The starting design is a 65-residue minibinder that lays one of its strands alongside a strand of its target, the tRNA threonylcarbamoyladenosine biosynthesis protein TsaE from Actinomycetes. All structures and binding changes described here are computed, not measured.

Target sequence: MKRRLETAADTQALGEEIGRTLRAGDVVILDGPLGAGKTTFTQGLARGLQVKGKITSPTFVIAREHRSLVGGPPLIHIDAYRLLDQEGDPFGALDSLDLDSEIDDAVLVAEWGGGLVERIADRHLHVTFDRETAVQEDPTSEARYITWEWVD

Starting binder sequence: RRPIKVEKEGFRIKALFDEETNTYYFLVTDLDDDSKFYILISLDEVPLSFDELIDFVIEIVREDL

Backbone model:
């Protein structure tokens, strides 16, 4: 699936549309450069899932759980960008803090999958953000192309 | 290795230290609503004592609430 999105509000609306279809145990991986709309899309997902709290990307916070307002699955938002340069076994440490037990009952969204998050699930929804094509079409455009597909 | 557990100011904090990378991993749970925050702090970048780090992670969570 592919769509040209003119504004940040359109990016949020797509995230909300997709978020309404997600269920516990689903994994979403967001792939694209910094500023491409990954956090904006995640704000939409959170609205579609009807979870509590602001979707932000604060320094030092690498994952956050947002509980459901309606008895649905929580959203776990991981910003894996900060883990890309981290040596050692950051996901092993997170699992020792019980992250693995939380994932099975949640919708997981990871910005920057990095190959690590993909190994947690047998399949995932891969979402790709392309800012460059729209800039080439019109340098003043704020549009972006978003592609999404399930990957087994 | 077992996490160190601290309760302070309405939060439960679990901490793991990775000596090889000089890095703390924190799970901060707000005891009022069970909100959970996973925090990574390198002592190479943030050279604080453990007690100072506890106060630091509480502040991070409060600013994000």
């Amino acid at each position: 699936m592919k769509r040209r999105l003119e504004t940040a509000a359109d990016t949020q609306a797509l995230g909300e549309e997709i978020g309404r279809t997600l269920r516990a145990g689903d994994v979403v991986i967001l792939d694209g450069p910094l500023g491409a709309g990954k956090t904006t899309f995640t704000q939409g997902l959170a609205r579609g899932l009807q979870v509590k709290g602001k979707i932000t990307s604060p320094t030092f916070v690498i994952a956050r759980e947002h509980r459901s307002l309606v008895g649905g699955p929580p959203l776990i938002h991981i910003d894996a960008y900060r883990l890309l340069d981290q040596e050692g076994d950051p996901f092993g440490a997170l699992d020792s803090l019980d992250l693995d037990s939380e994932i099975d009952d949640a919708v997981l969204v990871a910005e920057w999958g990095g190959g690590l998050v993909e190994r947690i699930a047998d399949r995932h929804l891969h979402v790709t953000f392309d800012r460059e094509t729209a800039v080439q079409e019109d340098p003043t455009s704020e549009a972006r192309y978003i592609t999404w597909e399930w990957v087994d | 290795r077992r996490p160190i557990k601290v309760e302070k100011e309405g939060f439960r904090i679990k901490a793991l230290f990775d000596e090889e990378t000089n890095t703390y991993y924190f799970l901060v749970t707000d005891l009022d609503d069970d909100s959970k925050f996973y925090i990574l702090i390198s002592l190479d970048e943030v050279p604080l004592s453990f007690d100072e780090l506890i106060d630091f992670v509480i502040e991070i969570v409060r600013e994000d609430l």

The binder's fourth strand pairs, through the backbones of K36, Y38 and L40, with target F60, I62, A63 and E65. On one side, binder L16, Y25 and L27 cover the target helix bearing P90, A93 and L97. On the other, binder I39, I41, V46, F56 and I60 surround F60 in a target loop. Each mutant is made from, and compared with, the working design, meaning the best so far.

Binder L27, on the third strand, rests against target L97. Is L27F predicted to engage the target more strongly? No, less strongly. The ring still meets L97, so the contacts offer little explanation, though leucine may fit the space better.

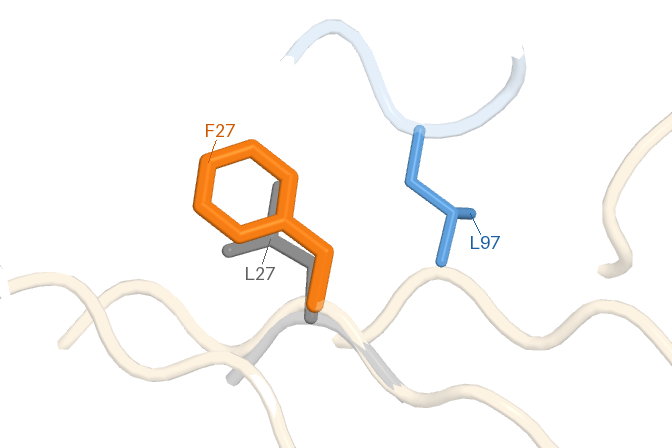
L27F beside target L97, with the old side chain gray, the new one orange and the target's residues blue. Throughout, dashed lines are the polar contacts of just the one model drawn; the description keeps to bonds found in a majority of the models.

Binder Y38 lies against target A63, L94 and L99. Is Y38F expected to be at least as good as the working design? No, it falls far short. Phenylalanine keeps the strand pairing and adds contact with target I62 and L97, but leaves L99. Only a hydroxyl is removed, suggesting that this site favors a polar group on the ring.

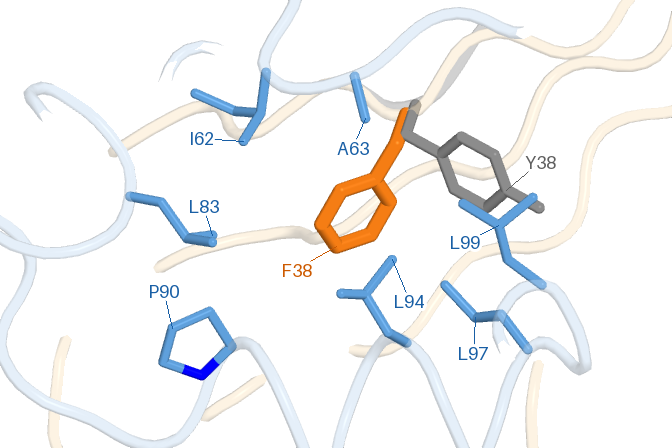
Y38F among target I62, A63, L94, L97 and L99.

In the binder's helix, D64 hydrogen-bonds to target T56 and forms a salt bridge with target R64. Does D64N bind less well in the model? No, it binds better, and this mutant becomes the working design. Asparagine gives up both interactions, keeps a backbone hydrogen bond to target R64 and meets target P58. Binder D34 also gains a salt bridge to target R67, and these gains may outweigh the losses.

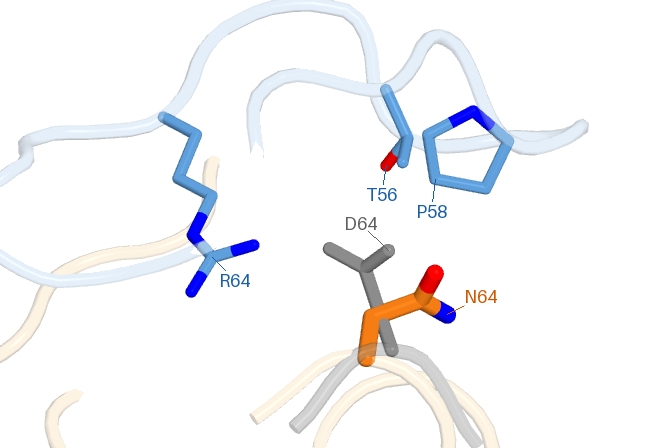
D64N with target T56, P58 and R64.

Binder L16 covers target A93, S96 and L97, while binder D34, Y38 and N64 make the contacts just described. Will L16Y+D34N+Y38I+N64R strengthen predicted binding? No, it is far weaker. The model cannot place this mutant reliably, so its contacts are unknown. Losing the ring at binder position 38 may contribute, but no mutation is isolated.

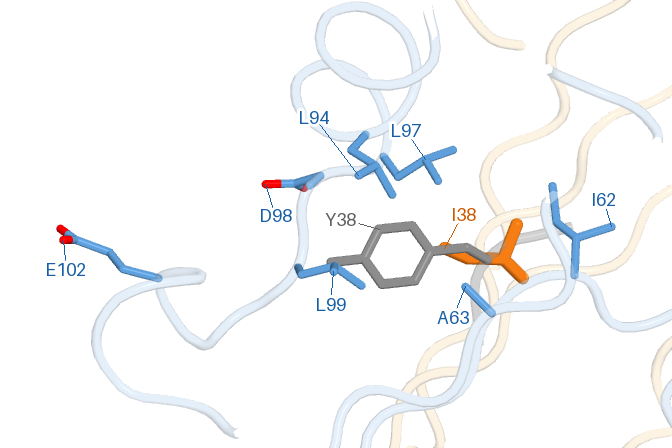
Y38I near target I62, A63, L94 and L99.

Binder Y25 touches target P90 and A93. Flanking binder Y38, K36 forms a salt bridge with target E65, and L40 meets target I62 and Q86. Does Y25E+K36M+Y38M+L40E hold the working design's computed standard? No, it falls far below, with no dependable binding arrangement. Putting acids against largely nonpolar surface is one plausible cost.

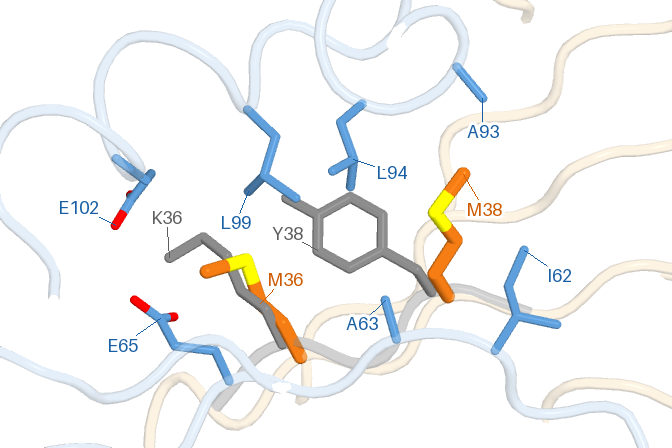
Y38M and K36M with target A63, E65, L94 and E102.

Binder L16 and Y25 cover the target helix, binder K36 pairs with target E65, and binder F56 leans on target F60. Is L16Y+Y25R+K36H+F56N predicted to bind less well? Yes, much less well. Its placement is uncertain, perhaps because both hydrophobic patches change together.

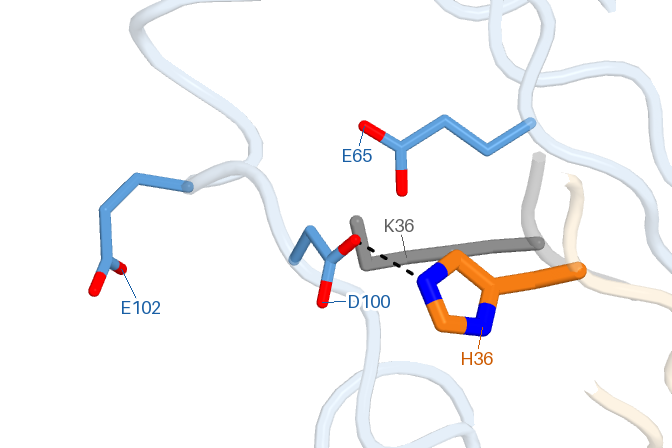
K36H near target E65, D100 and E102.

T21, in a binder loop, touches target E87. Will T21S tighten the modelled interaction? No, it is about as strong, and threonine stays. Serine keeps that contact and hydrogen-bonds to target Q86, so threonine's methyl group seems dispensable.

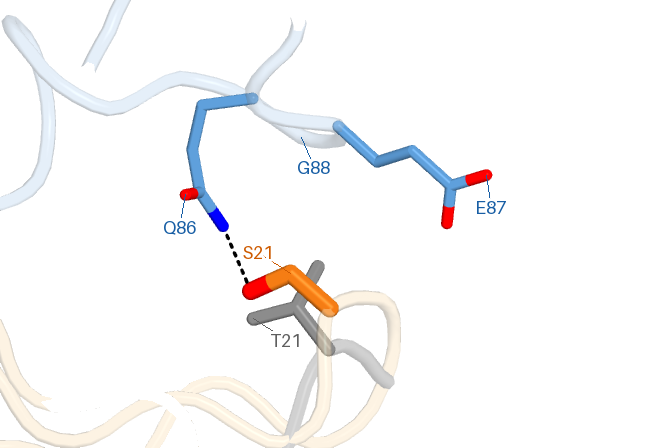
T21S beside target Q86, E87 and G88.

On the binder's fourth strand, D34 meets target R67, F37 meets target V61 and R64, and I41 meets target F60. Binder L16 sits on the target helix. Is L16K+D34H+F37Q+I41S expected at least to equal the working design? No, it misses by a wide margin. No trustworthy complex emerges, and replacing several hydrophobic side chains with polar ones probably removes too much packing.

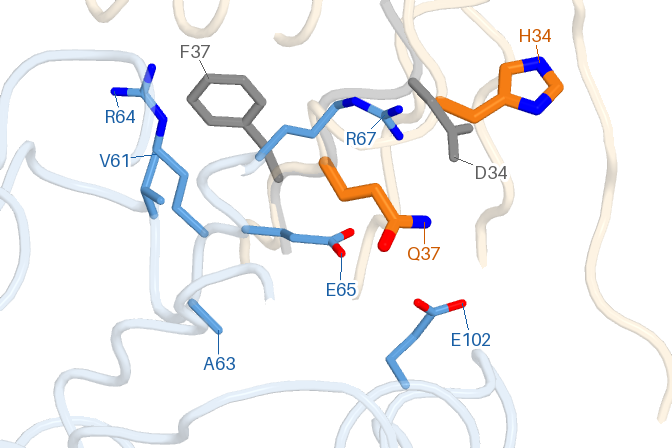
F37Q and D34H, laid onto the earlier design's pose, near target V61, R64 and R67.

The side chain of binder L40 lies against target I62 and Q86. Does L40G weaken predicted binding? No, it is just as good, though the mutation is not adopted here. Glycine keeps the backbone hydrogen bond to target F60, and binder Y25 now reaches target I62, which may compensate for the missing side chain.

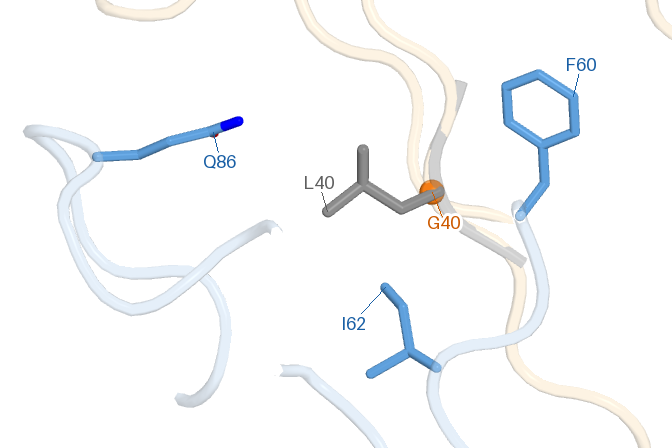
L40G with target F60, I62 and Q86.

K14, on the binder's second strand, forms a salt bridge with target D98. Is K14L computed to hold the target more strongly? No, less strongly. Leucine only grazes target L97, and binder D34 loses its hold on target R67. The missing charge pairs are the likely cost.

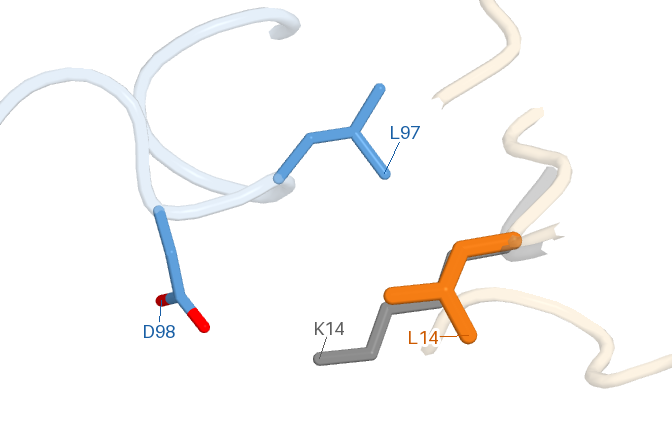
K14L beside target L97 and D98.

Binder Y25, on the third strand, spans target P90 and A93. Does Y25H measure up to the working design in the model? No, it falls short. Histidine retains only A93, suggesting that a smaller, more polar ring covers this nonpolar surface less well.

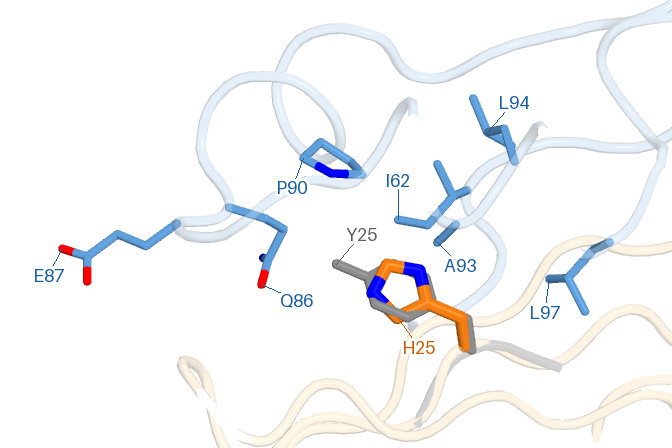
Y25H near target I62, P90, A93 and L94.

Binder L40 still contacts target I62 and Q86. Is L40A predicted to bind less well? No, just as well, and the working design is unchanged. Alanine keeps the backbone bond to target F60 and touches target I62, as binder Y25 now does too. As with glycine, the backbone appears to matter more than side-chain bulk.

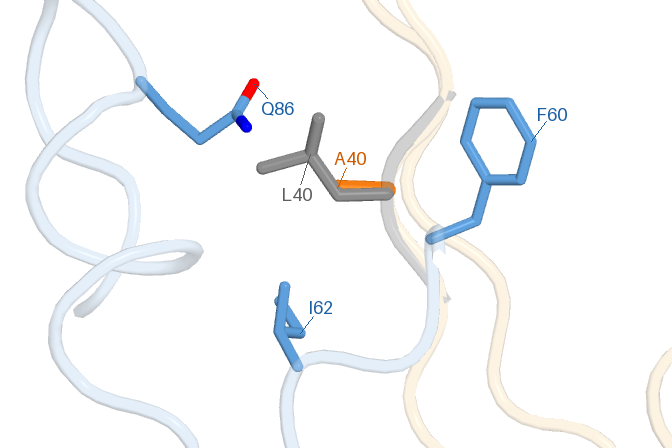
L40A with target F60, I62 and Q86.

Binder F37 lies over target V61 and R64. Will F37W give stronger computed binding? No, about the same, so phenylalanine remains. Tryptophan meets the same residues, and its extra surface apparently adds little.

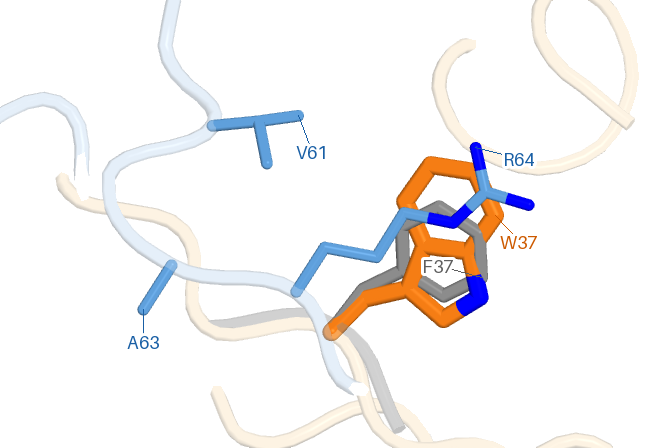
F37W near target V61, A63 and R64.

In the binder, K14 pairs with target D98, I41 touches target F60, N64 meets target P58 and R64, and loop residue E45 has no lasting partner. Does K14M+I41M+E45D+N64H reach the working design's predicted level? No, it falls far short. The contacts with target D98 and P58 disappear, while those with F60 and R64 survive. The lost salt bridge echoes K14L, but each mutation's share is unknown.

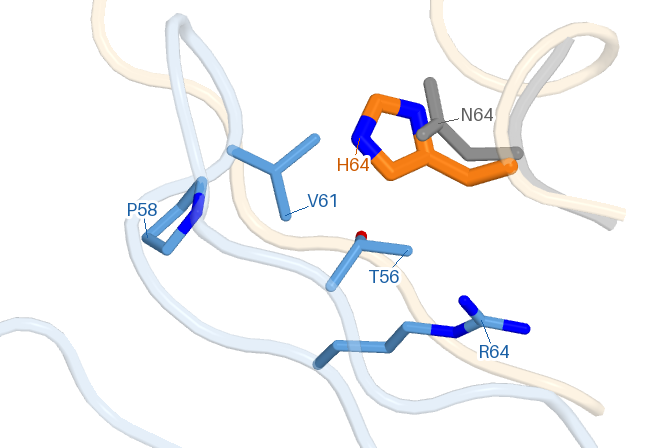
N64H with target T56, P58, V61 and R64.

F56 reaches from the binder's helix to target F60. Does F56A bind less well in the model? Yes, less well. Alanine makes no persistent target contact, probably leaving a gap in the cluster around F60.

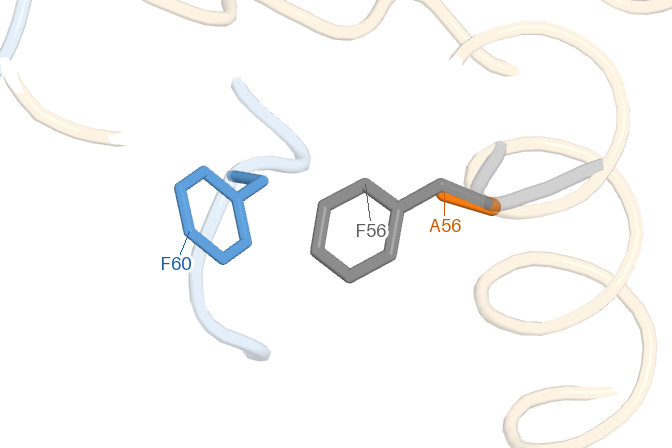
F56A beside target F60.

The binder's terminal L65 only brushes target R64. Is L65R expected to engage more strongly? No, about as strongly, and leucine stays. Arginine skims target K54 and R64, so this position seems peripheral. The salt bridge from binder D34 to target R67 disappears at no evident cost.

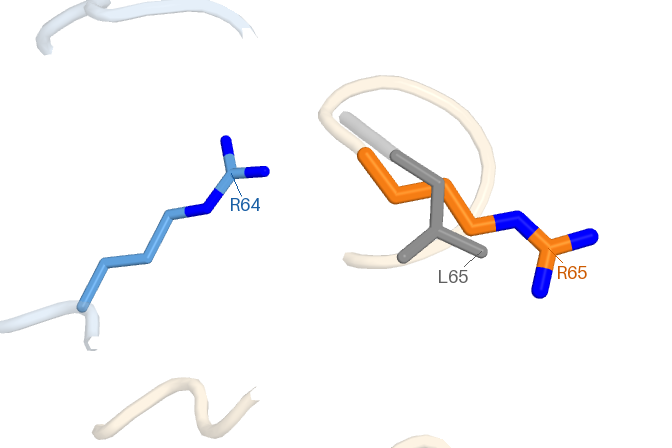
L65R near target R64.

Along the binder's fourth strand, D34 meets target R67, K36 meets target E65, F37 covers target V61 and R64, and Y38 touches target A63, L94 and L99. Can D34L+K36P+F37W+Y38F at least match the working design's predicted binding? No, it is far weaker. Strand pairing persists, but the salt bridges to target E65 and R67 go, as does binder N64's backbone bond to target R64. Binder F38 again leaves target L99. Y38F alone carries a large penalty, so it is a likely contributor.

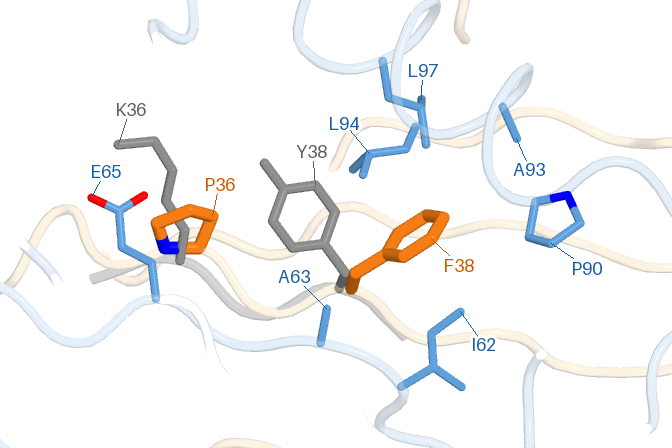
Y38F and K36P with target I62, A63, E65, L94 and L97.

Binder Y38 sits between A63 on the target strand and the target's helical L94 and L99. Is Y38W predicted to bind less well? No, it binds better, and it joins D64N in the working design. Tryptophan keeps tyrosine's contacts, adds target R64 and E102, and hydrogen-bonds to the backbone of target L97. A large ring bearing a hydrogen-bond donor seems to suit this site, which would also account for phenylalanine's result.

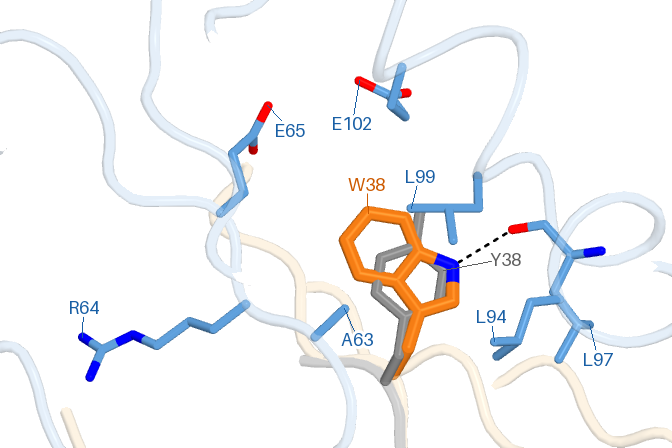
Y38W among target A63, R64, L94, L97, L99 and E102.

In the binder, T21 touches target E87, F37 touches target V61 and R64, L40 touches target I62 and Q86, and third-strand D30 has no regular partner. Will T21G+D30Y+F37W+L40G engage the target more strongly in the model? Yes, more strongly, and all four mutations are kept. Binder G21 makes a backbone hydrogen bond to target Q86, while binder D18, E20 and Y25 gain contacts with target D89, G88 and I62, respectively. Binder W37 keeps its partners, G40 keeps its backbone bond, and Y30 finds no stable target contact. The losses include binder K36's salt bridge to target E65. The glycines may let the binder's loop settle closer, but no single mutation can take the credit.

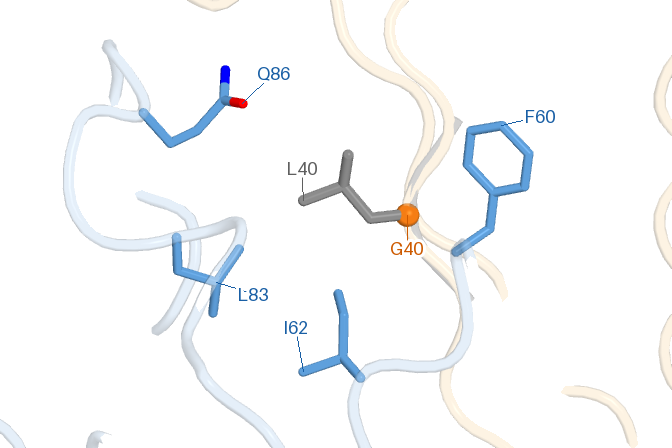
L40G with target F60, I62, L83 and Q86.

The best design overall is T21G+D30Y+F37W+Y38W+L40G+D64N, predicted to bind far better than the start, with a confidently modelled interface.

Its sequence: RRPIKVEKEGFRIKALFDEEGNTYYFLVTYLDDDSKWWIGISLDEVPLSFDELIDFVIEIVRENL

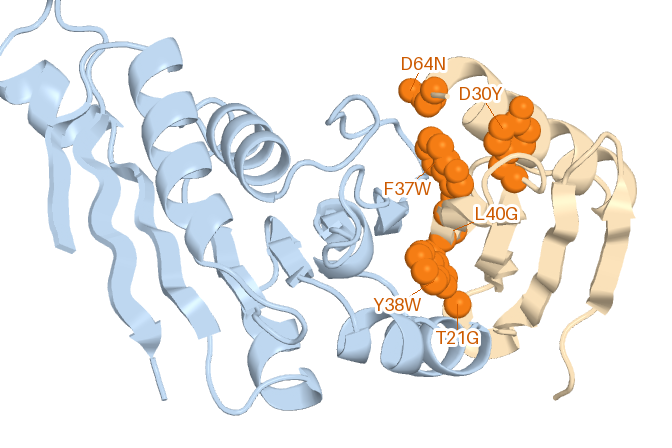
The whole final complex, with the target pale blue, the binder pale orange and the side chains that differ from the start as orange spheres.

The predictions favor a binder whose residues 36 to 40 pair backbone to backbone with target F60 to E65. Binder position 38 does best with a large aromatic bearing a hydrogen-bond donor: tryptophan leads tyrosine, and phenylalanine trails far behind. The favored design covers the target helix with binder L16, Y25 and L27, and encloses target F60 in hydrophobic side chains including binder F56. Lysine is preferred at binder position 14, opposite target D98, and asparagine over aspartate at binder position 64. There is more freedom at binder positions 21 (small residues), 37 (phenylalanine or tryptophan), 40 (leucine, alanine or glycine) and 65 (leucine or arginine). The predictions argue against phenylalanine at binder position 27, histidine at 25, alanine at 56, losing the charge at 14, and putting several polar or charged residues into the hydrophobic patches at once.